Mutating an antibody Fv against a DUF302 domain-containing protein

The target is a bacterial DUF302 domain-containing protein: MKQTLLQQKYPVFHLEIAKEETSCATVDDIIARLQARIDAEPNVAEIAVFDHYAHTSSFGGDIHPEILAAKNLVFCFGYKLPDPVMLSVRPRSIGVADLGTRFVISFLEAPMEIATTAMEGWCKEIADKVVAA

The starting Fv, numbered sequentially along each chain, with H: and L: marking its heavy and light residues and target residues left unprefixed: VH: EVQLVESGGGLVQPGGSLRLSCATSGYDINKYHIHWMRQAPGKGLEWVAGISPKTDITSHNQRFMDRFTISVDKSTSTAYMQMNSLRAEDTAVYYCARQAKPGGGSGGSTIDVWGQGTLVTVSS VL: DIQMTQSPSSLSASVGDRVTITCRASQDIDGALNWYQQKPGKAPKLLIYYADDLQSGVPSRFSGSGSGTDYTLTISSLQPEDFATYYCQQNIIASITFGQGTKVEIK

This is the structural model for those sequences.
């Protein structure tokens, strides 16, 4: 995945996937694939799917015109909550957007390298087709 | 009573194949992952592969590359490991075990129940 | 991958001794560490999960501690049935790794 600084401060991982590069046709297909990966993890639990497009649309908020659908998959690593400040970095979220010809998948870097590595691996698997010449 | 019982071990020549079975009982197989571990004579424990029966997603120790394939038959509550291109260094006792995940089963995210093991001997 | 390093590889002790075994992970595993006991010819048995939680039916002389990369199993007063090999195992990700084991022998 490409690693950039959002607003020159916030480390993000993001991946643009042309629709011909994936067997997934919709945002929901991608979310389902990510949900299955989370379910297969011994120390990760799904919390919610947030429909950000529907949320922003519900009060007439502006949405970038290329964005046709957008959802956040919310989930958490770990078994215990040992420190109240951990709430600032838990739960985690992966954002999935449909831009018509391509998907954009992104997430904020987690404090634990293991968590970031896992999320990156799940996202990269969405690009499961070899693009023919 | 929760039980996992391995079978299918035995003597096989180098380059041969063997299928191990892990029969499970006494719990909901969809709430737990199943893992195969092995232990060579006088050596430590080594993880081989795991599967989520709910999703059929597998994980594999890269050390074995693509020689071992894990699967599950939910209708019989049995996991399998197909071992191909066996080598002398694959001689070990093979265990299956279950692992809870957060929000499923008891004991949090633990490997809590192991089978008794099945011996695989690869020898010419 | 997460490497798990146990220390020592073996030790000799007498009944009644306090025994400590350490386990170091190659990176922070957030307390997702289990301890197992294995006797010859038997499957491993879970003792401690998530660093310091005692498995049901395990005697209270066993305890675990640690955080981050450094973890310890303690047997407060060694009993004859505690002579075995002990393994740590990281439980933070699906790809499981064990320490190499610590054999506890009678002196």
């Amino acid at each position: 995945m490409k690693q950039t600084l959002l607003q020159q401060k916030y480390p993000v991982f993001h991946l643009e996937i042309a629709k011909e590069e994936t067997s997934c046709a919709t945002v929901d297909d991608i979310i389902a694939r990510l949900q299955a990966r989370i379910d297969a993890e011994p120390n990760v639990a799904e919390i919610a799917v947030f429909d950000h497009y529907a949320h922003t649309s519900s009060f007439g908020g502006d949405i970038h015109p290329e964005i046709l659908a957008a959802k956040n998959l919310v989930f958490c690593f770990g078994y215990k909550l040992p420190d109240p400040v951990m709430l600032s970095v838990r739960p985690r979220s992966i954002g999935v957007a449909d831009l018509g010809t391509r998907f954009v998948i992104s997430f904020l870097e987690a404090p634990m390298e293991i968590a970031t590595t896992a999320m990156e691996g799940w996202c990269k698997e969405i690009a499961d087709k070899v693009v023919a010449a | 009573e929760v039980q996992l019982v391995e079978s299918g071990g035995g003597l096989v020549q180098p380059g041969g194949s063997l299928r191990l079975s892990c029969a499970t009982s006494g719990y909901d197989i969809n709430k737990y992952h199943i893992h195969w571990m092995r232990q060579a004579p006088g050596k430590g424990l080594e993880w081989v592969a795991g599967i989520s029966p709910k999703t059929d997603i597998t994980s594999h120790n890269q050390r074995f590359m693509d020689r071992f394939t894990i699967s599950v038959d939910k209708s019989t509550s049995t996991a399998y490991m197909q071992m191909n291109s066996l080598r002398a260094e694959d001689t070990a006792v093979y265990y299956c075990a279950r692992q809870a995940k957060p929000g499923g089963g008891s004991g949090g995210s633990t490997i809590d129940v192991w089978g008794q093991g099945t011996l695989v001997t690869v020898s010419s | 991958d997460i490497q798990m390093t146990q220390s020592p590889s073996s030790l000799s002790a007498s009944v009644g001794d306090r025994v400590t075994i350490t386990c170091r992970a190659s990176q922070d595993i957030d307390g997702a560490l289990n301890w197992y006991q294995q006797k010859p010819g038997k499957a491993p048995k879970l003792l401690i999960y998530y660093a310091d939680d005692l498995q049901s039916g395990v005697p209270s002389r066993f305890s675990g501690s640690g955080s981050g990369t450094d973890y310890t199993l303690t047997i407060s007063s060694l009993q004859p049935e505690d002579f075995a090999t002990y393994y740590c195992q990281q439980n933070i990700i699906a790809s499981i790794t064990f320490g190499q084991g610590t054999k506890v022998e009678i002196k």

All structures and binding outcomes here are computed, and none has been checked by experiment.

The first candidate combines H:I57→L with L:I92→N, and is far inferior by the score. In the starting design, H:I57 in CDR-H2 lies against A36, R37 and A40 on a target helix, while L:I92 in CDR-L3 touches N43 and I114. One mutation moves a branch point and the other makes a greasy side chain polar. The candidate cannot be placed reliably on the target, so neither can be singled out.

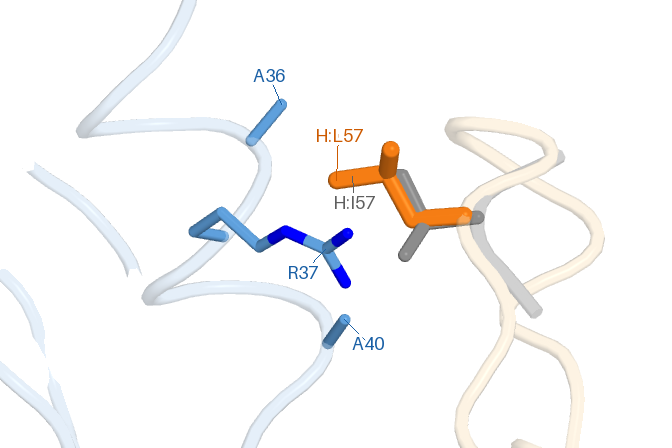
H:I57→L near A36, R37 and A40, with the old side chain gray, the new one orange and target residues blue. Each close-up shows one of several predicted models, with close polar atoms joined by dashes; a bond that most other predictions lack is treated as absent in the text.

With H:I57→P and H:K101→P, predicted binding is reduced. Proline 57 reaches only A40, and proline 101 in CDR-H3 gives up the lysine's salt bridge to D39. L:N91 gains a backbone hydrogen bond to N43, but H:S52, H:K54 and H:T55 all lose contacts with the helix, suggesting a general loosening there. The starting design remains the parent sequence.

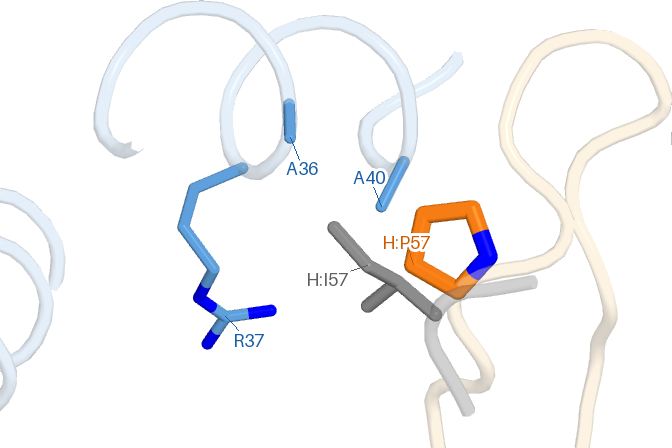
H:I57→P beside target residues A36, R37 and A40.

Pairing H:S109→G with L:G31→F is computed to be favorable. Glycine 109 in CDR-H3 forfeits the serine's hydrogen bond to the P42 backbone. In CDR-L1, however, a position with no stable contact now lays an aromatic ring against K80 and P82, and L:Y50 gains a hydrogen bond to N43. Covering a proline and a lysine's aliphatic stem plausibly pays, though the mutations are not tested apart. Both enter the parent sequence.

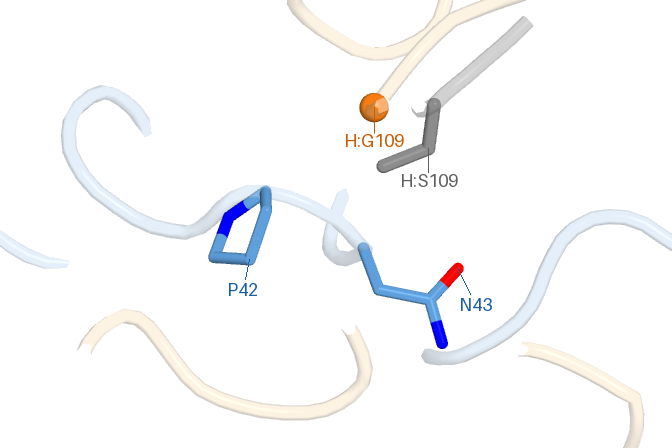
H:S109→G with target residues P42 and N43.

Next come H:P102→I and H:G108→P, both in CDR-H3, and predicted binding is improved. Isoleucine keeps the proline's contacts with P42, N43 and V44, extends to Y79, and makes a main-chain hydrogen bond with P42, probably because it has the amide hydrogen that proline lacks. Proline 108 meets Y79, where glycine only grazed P42. H:H33 and H:Q99 also close onto P42, while H:K101 trades its D39 salt bridge for a hydrogen bond to the I38 backbone. The pair is carried forward.

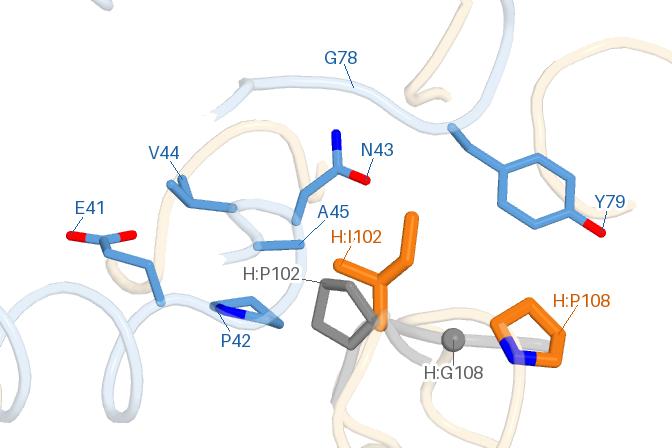
H:P102→I and H:G108→P with the target's E41 to A45, G78 and Y79.

A candidate bearing H:K101→L and H:G103→Y is predicted to bind more weakly. The parent's lysine hydrogen-bonds to the backbone of I38, E41 and V44, where the helix gives way to a loop and strand. Leucine has no side-chain donor and only skims this region. Tyrosine 103 offers little in return, brushing D39 where glycine brushed A45, and the L:Y50 bond to N43 disappears. Neither mutation is kept.

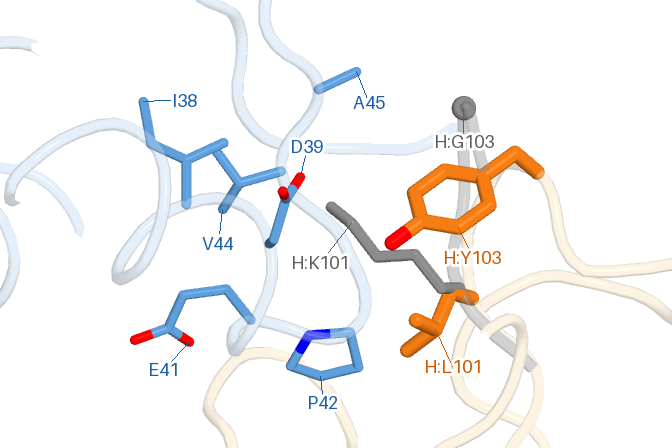
H:K101→L and H:G103→Y with I38, D39, E41, P42, V44 and A45.

H:N30→S together with H:S52→A leaves predicted binding essentially unchanged. Position 30 in CDR-H1 has no lasting target contact either way, and alanine 52 sits against A40 as serine did, so the hydroxyl seems dispensable. Around D39, the H:K54 salt bridge is lost and an H:T55 hydrogen bond appears. The parent sequence stands.

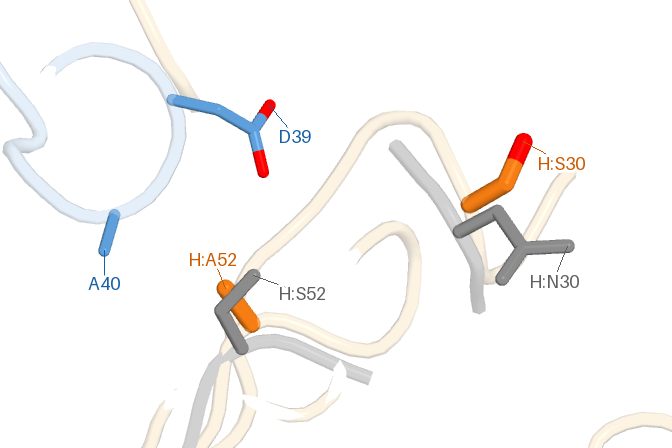
H:S52→A and H:N30→S, shown with target residues D39 and A40.

H:H33→F, alone in CDR-H1, is about level with the parent by the score. Phenylalanine still covers A40 and P42, but loses the histidine's contact with E41 and its hydrogen bond to the D39 backbone. H:G109 meanwhile picks up a backbone bond to N43. Ring contact may matter more here than the polar bond, but the histidine stays.

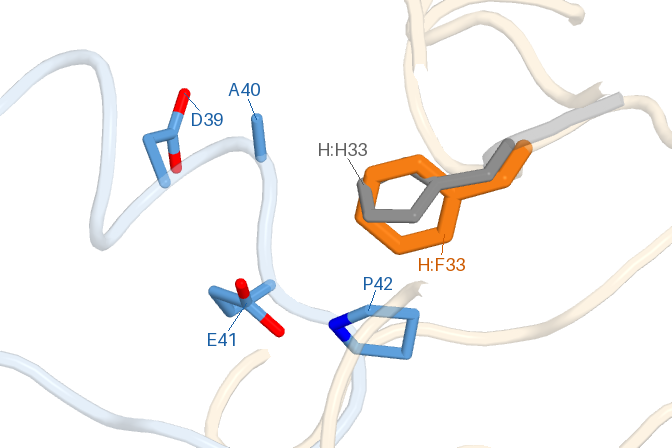
H:H33→F against D39, A40, E41 and P42.

The light-chain pair L:D30→L and L:N91→P is computed to be unfavorable. Leucine 30 in CDR-L1 retains the contact with M112 but cannot replace the aspartate's salt bridge to R90. Position 91 in CDR-L3 is only marginally near P42 and N43 before and after, and H:K101 swaps its bonds to I38 and E41 for a salt bridge with D39. The lost R90 pairing is a likely cost, though proline could also strain its loop. Both are discarded.

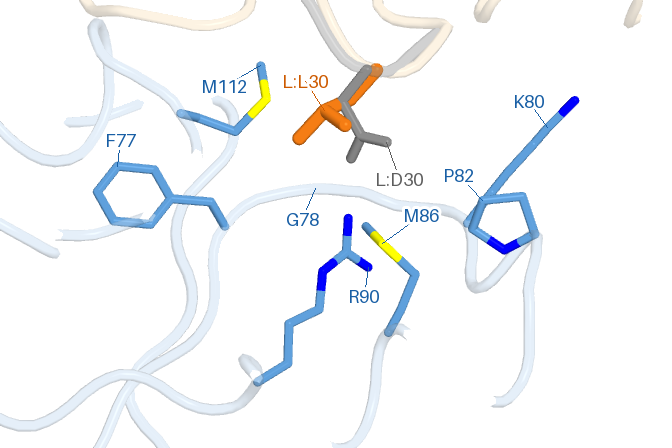
L:D30→L amid target residues including K80, P82, R90 and M112.

When H:I57→A accompanies L:F31→I, predicted binding falls sharply. Alanine scarcely reaches A36 and A40 and leaves R37 altogether, while isoleucine 31 holds K80 but not P82. Nonpolar coverage thus shrinks at two separate sites, and new hydrogen bonds from H:S52 and H:T55 to D39 apparently cannot compensate. The parent sequence is retained.

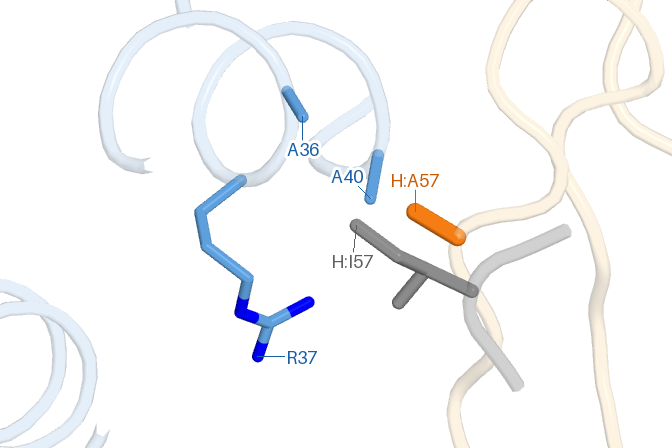
H:I57→A facing A36, R37 and A40.

The single mutation H:K101→H makes no appreciable difference to predicted binding. Histidine rests on P42 but makes none of the lysine's bonds to the I38, E41 and V44 backbone. New hydrogen bonds from H:G109 and L:N91 to N43 may offset that. Although lysine is kept, its bonds look replaceable, so their loss need not explain the earlier leucine result.

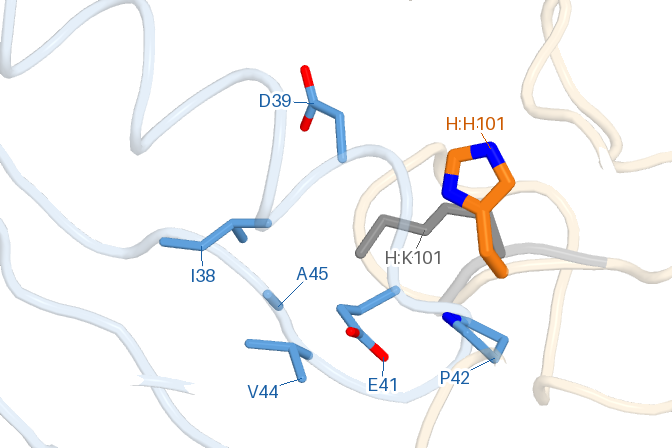
H:K101→H with I38, D39, E41, P42, V44 and A45.

H:Q99→K, at the base of CDR-H3, is inferior by the score. Glutamine sits against P42, whereas lysine hardly contacts it. H:H33 also lets go of P42, and H:K101 shifts from the I38 and E41 backbone to a salt bridge with D39. A charge here seems to unsettle the residues cradling the target proline, and the mutation is dropped.

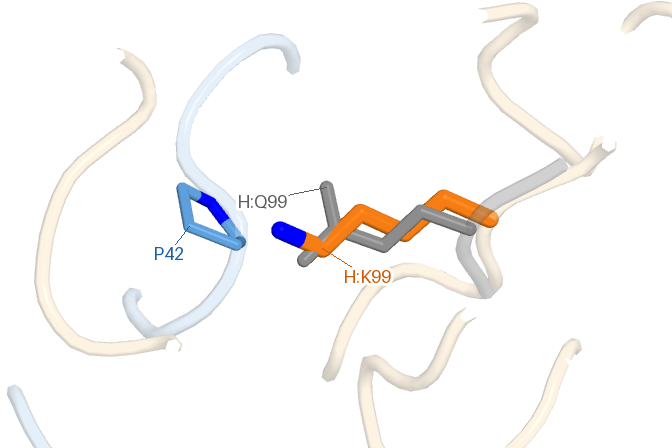
H:Q99→K next to the target's P42.

Combining H:I57→Y with H:I102→V gives a candidate predicted to bind more weakly. Tyrosine hydrogen-bonds to R37 and E125 and still touches A40, but leaves A36. Valine preserves the main-chain bond with P42 and the contacts with N43 and V44, yet, one carbon shorter, no longer nestles against P42 or Y79. The added polar bonds may not repay the lost nonpolar fit. Both isoleucines remain.

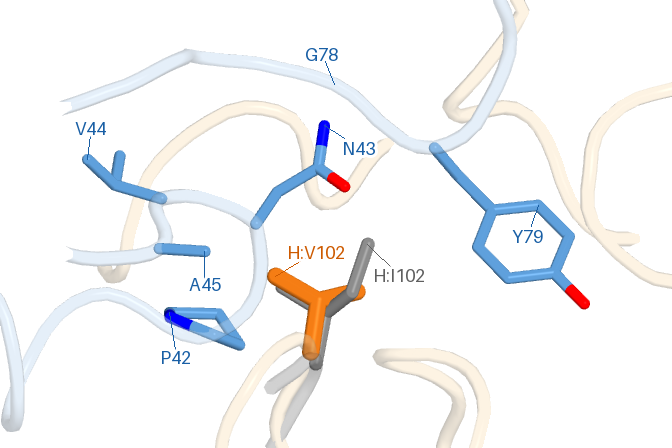
H:I102→V with the target's P42 to A45, G78 and Y79.

H:S52→A returns alongside L:D52→K, and predicted binding is much the same. Alanine again meets A40, and H:T55 again bonds to D39 as the H:K54 salt bridge goes. In CDR-L2, the charge reversal removes a salt bridge to K80 and leaves the new lysine without a regular partner. Perhaps neighboring L:D53, which also pairs with K80, suffices. Neither mutation is adopted.

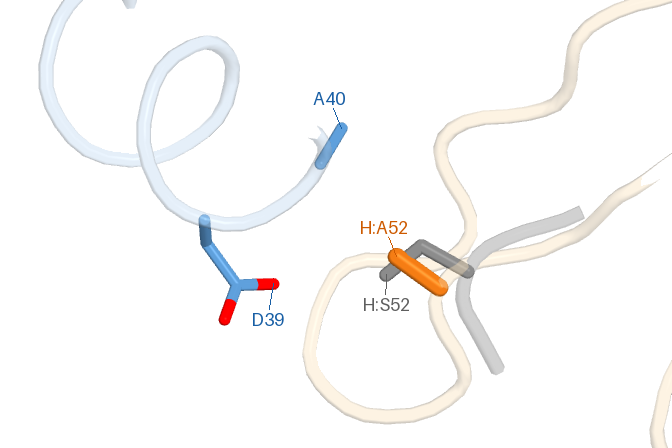
H:S52→A near D39 and A40 of the target.

With H:T55→V in CDR-H2, the Fv is predicted to bind more tightly. Threonine touched only A36; valine, similar in shape but with a methyl for the hydroxyl, spreads across A36, D39 and A40. H:G109 also gains a backbone bond to N43. This mutation is made alone, so the gain belongs to it, most plausibly because the alanine-rich helix face suits a nonpolar partner. It joins the parent sequence.

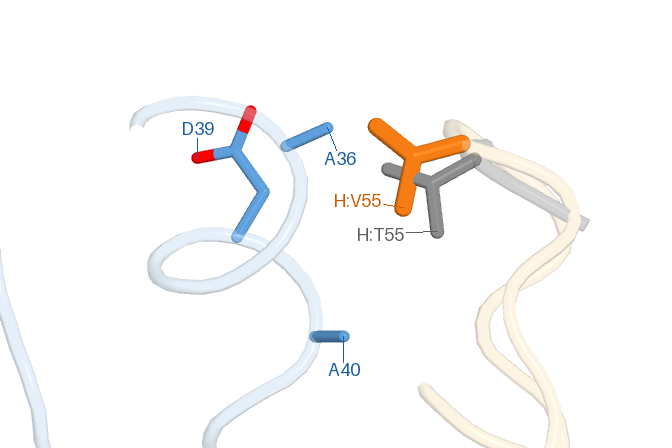
H:T55→V against A36, D39 and A40.

H:V55→Q with H:G109→I is computed to be unfavorable. Glutamine keeps A36 and D39 and hydrogen-bonds to the latter, but loses A40. Isoleucine 109 reaches Y79 while giving up the glycine's backbone bond to N43. Nearby, H:H33 loses its bond to D39, H:Q99 leaves P42, and H:K101 turns from I38 toward D39. Either polarity at 55 or bulk at 109 could be responsible, and the parent is kept.

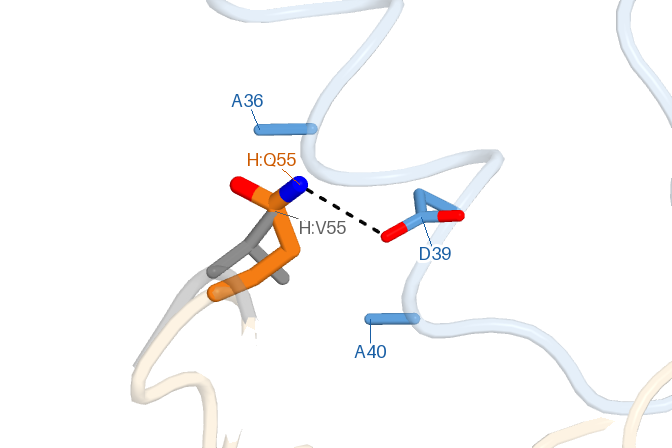
H:V55→Q with target residues A36, D39 and A40.

The best design carries H:T55→V, H:P102→I, H:G108→P, H:S109→G and L:G31→F. It is far superior to the start by the score, with a confidently predicted interface: VH: EVQLVESGGGLVQPGGSLRLSCATSGYDINKYHIHWMRQAPGKGLEWVAGISPKVDITSHNQRFMDRFTISVDKSTSTAYMQMNSLRAEDTAVYYCARQAKIGGGSGPGTIDVWGQGTLVTVSS VL: DIQMTQSPSSLSASVGDRVTITCRASQDIDFALNWYQQKPGKAPKLLIYYADDLQSGVPSRFSGSGSGTDYTLTISSLQPEDFATYYCQQNIIASITFGQGTKVEIK

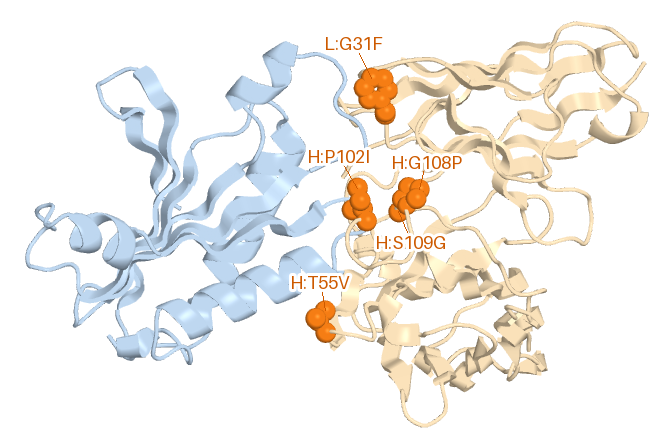
The final complex, with the target pale blue, the binder pale orange and side chains that differ from the start as orange spheres.

For this target, the predictions favor close nonpolar contact at three sites. The helix face at A36, R37 and A40 takes β-branched aliphatic residues, H:V55 and H:I57, with a small side chain at H:52. Valine 55 is the one gain isolated by a single mutation; every candidate replacing isoleucine 57 fares worse, though each has a second mutation. The P42 to V44 stretch and Y79 suit H:I102, with its free backbone amide, supported by H:P108, H:G109, a neutral H:Q99 and a ring at H:33. The K80 and P82 patch appears to prefer an aromatic residue at L:31, near L:Y50.

Around these sites, the predictions support keeping an acid at L:30 for R90, an acid in CDR-L2 for K80, and the isoleucines at L:92 and L:93 over the M112 and I114 region. Lysine and histidine both serve at H:101. They argue against a positive charge at H:99 and, less directly, against trimming H:57, H:102 or L:31, or trading nonpolar coverage of the helix for extra hydrogen bonds.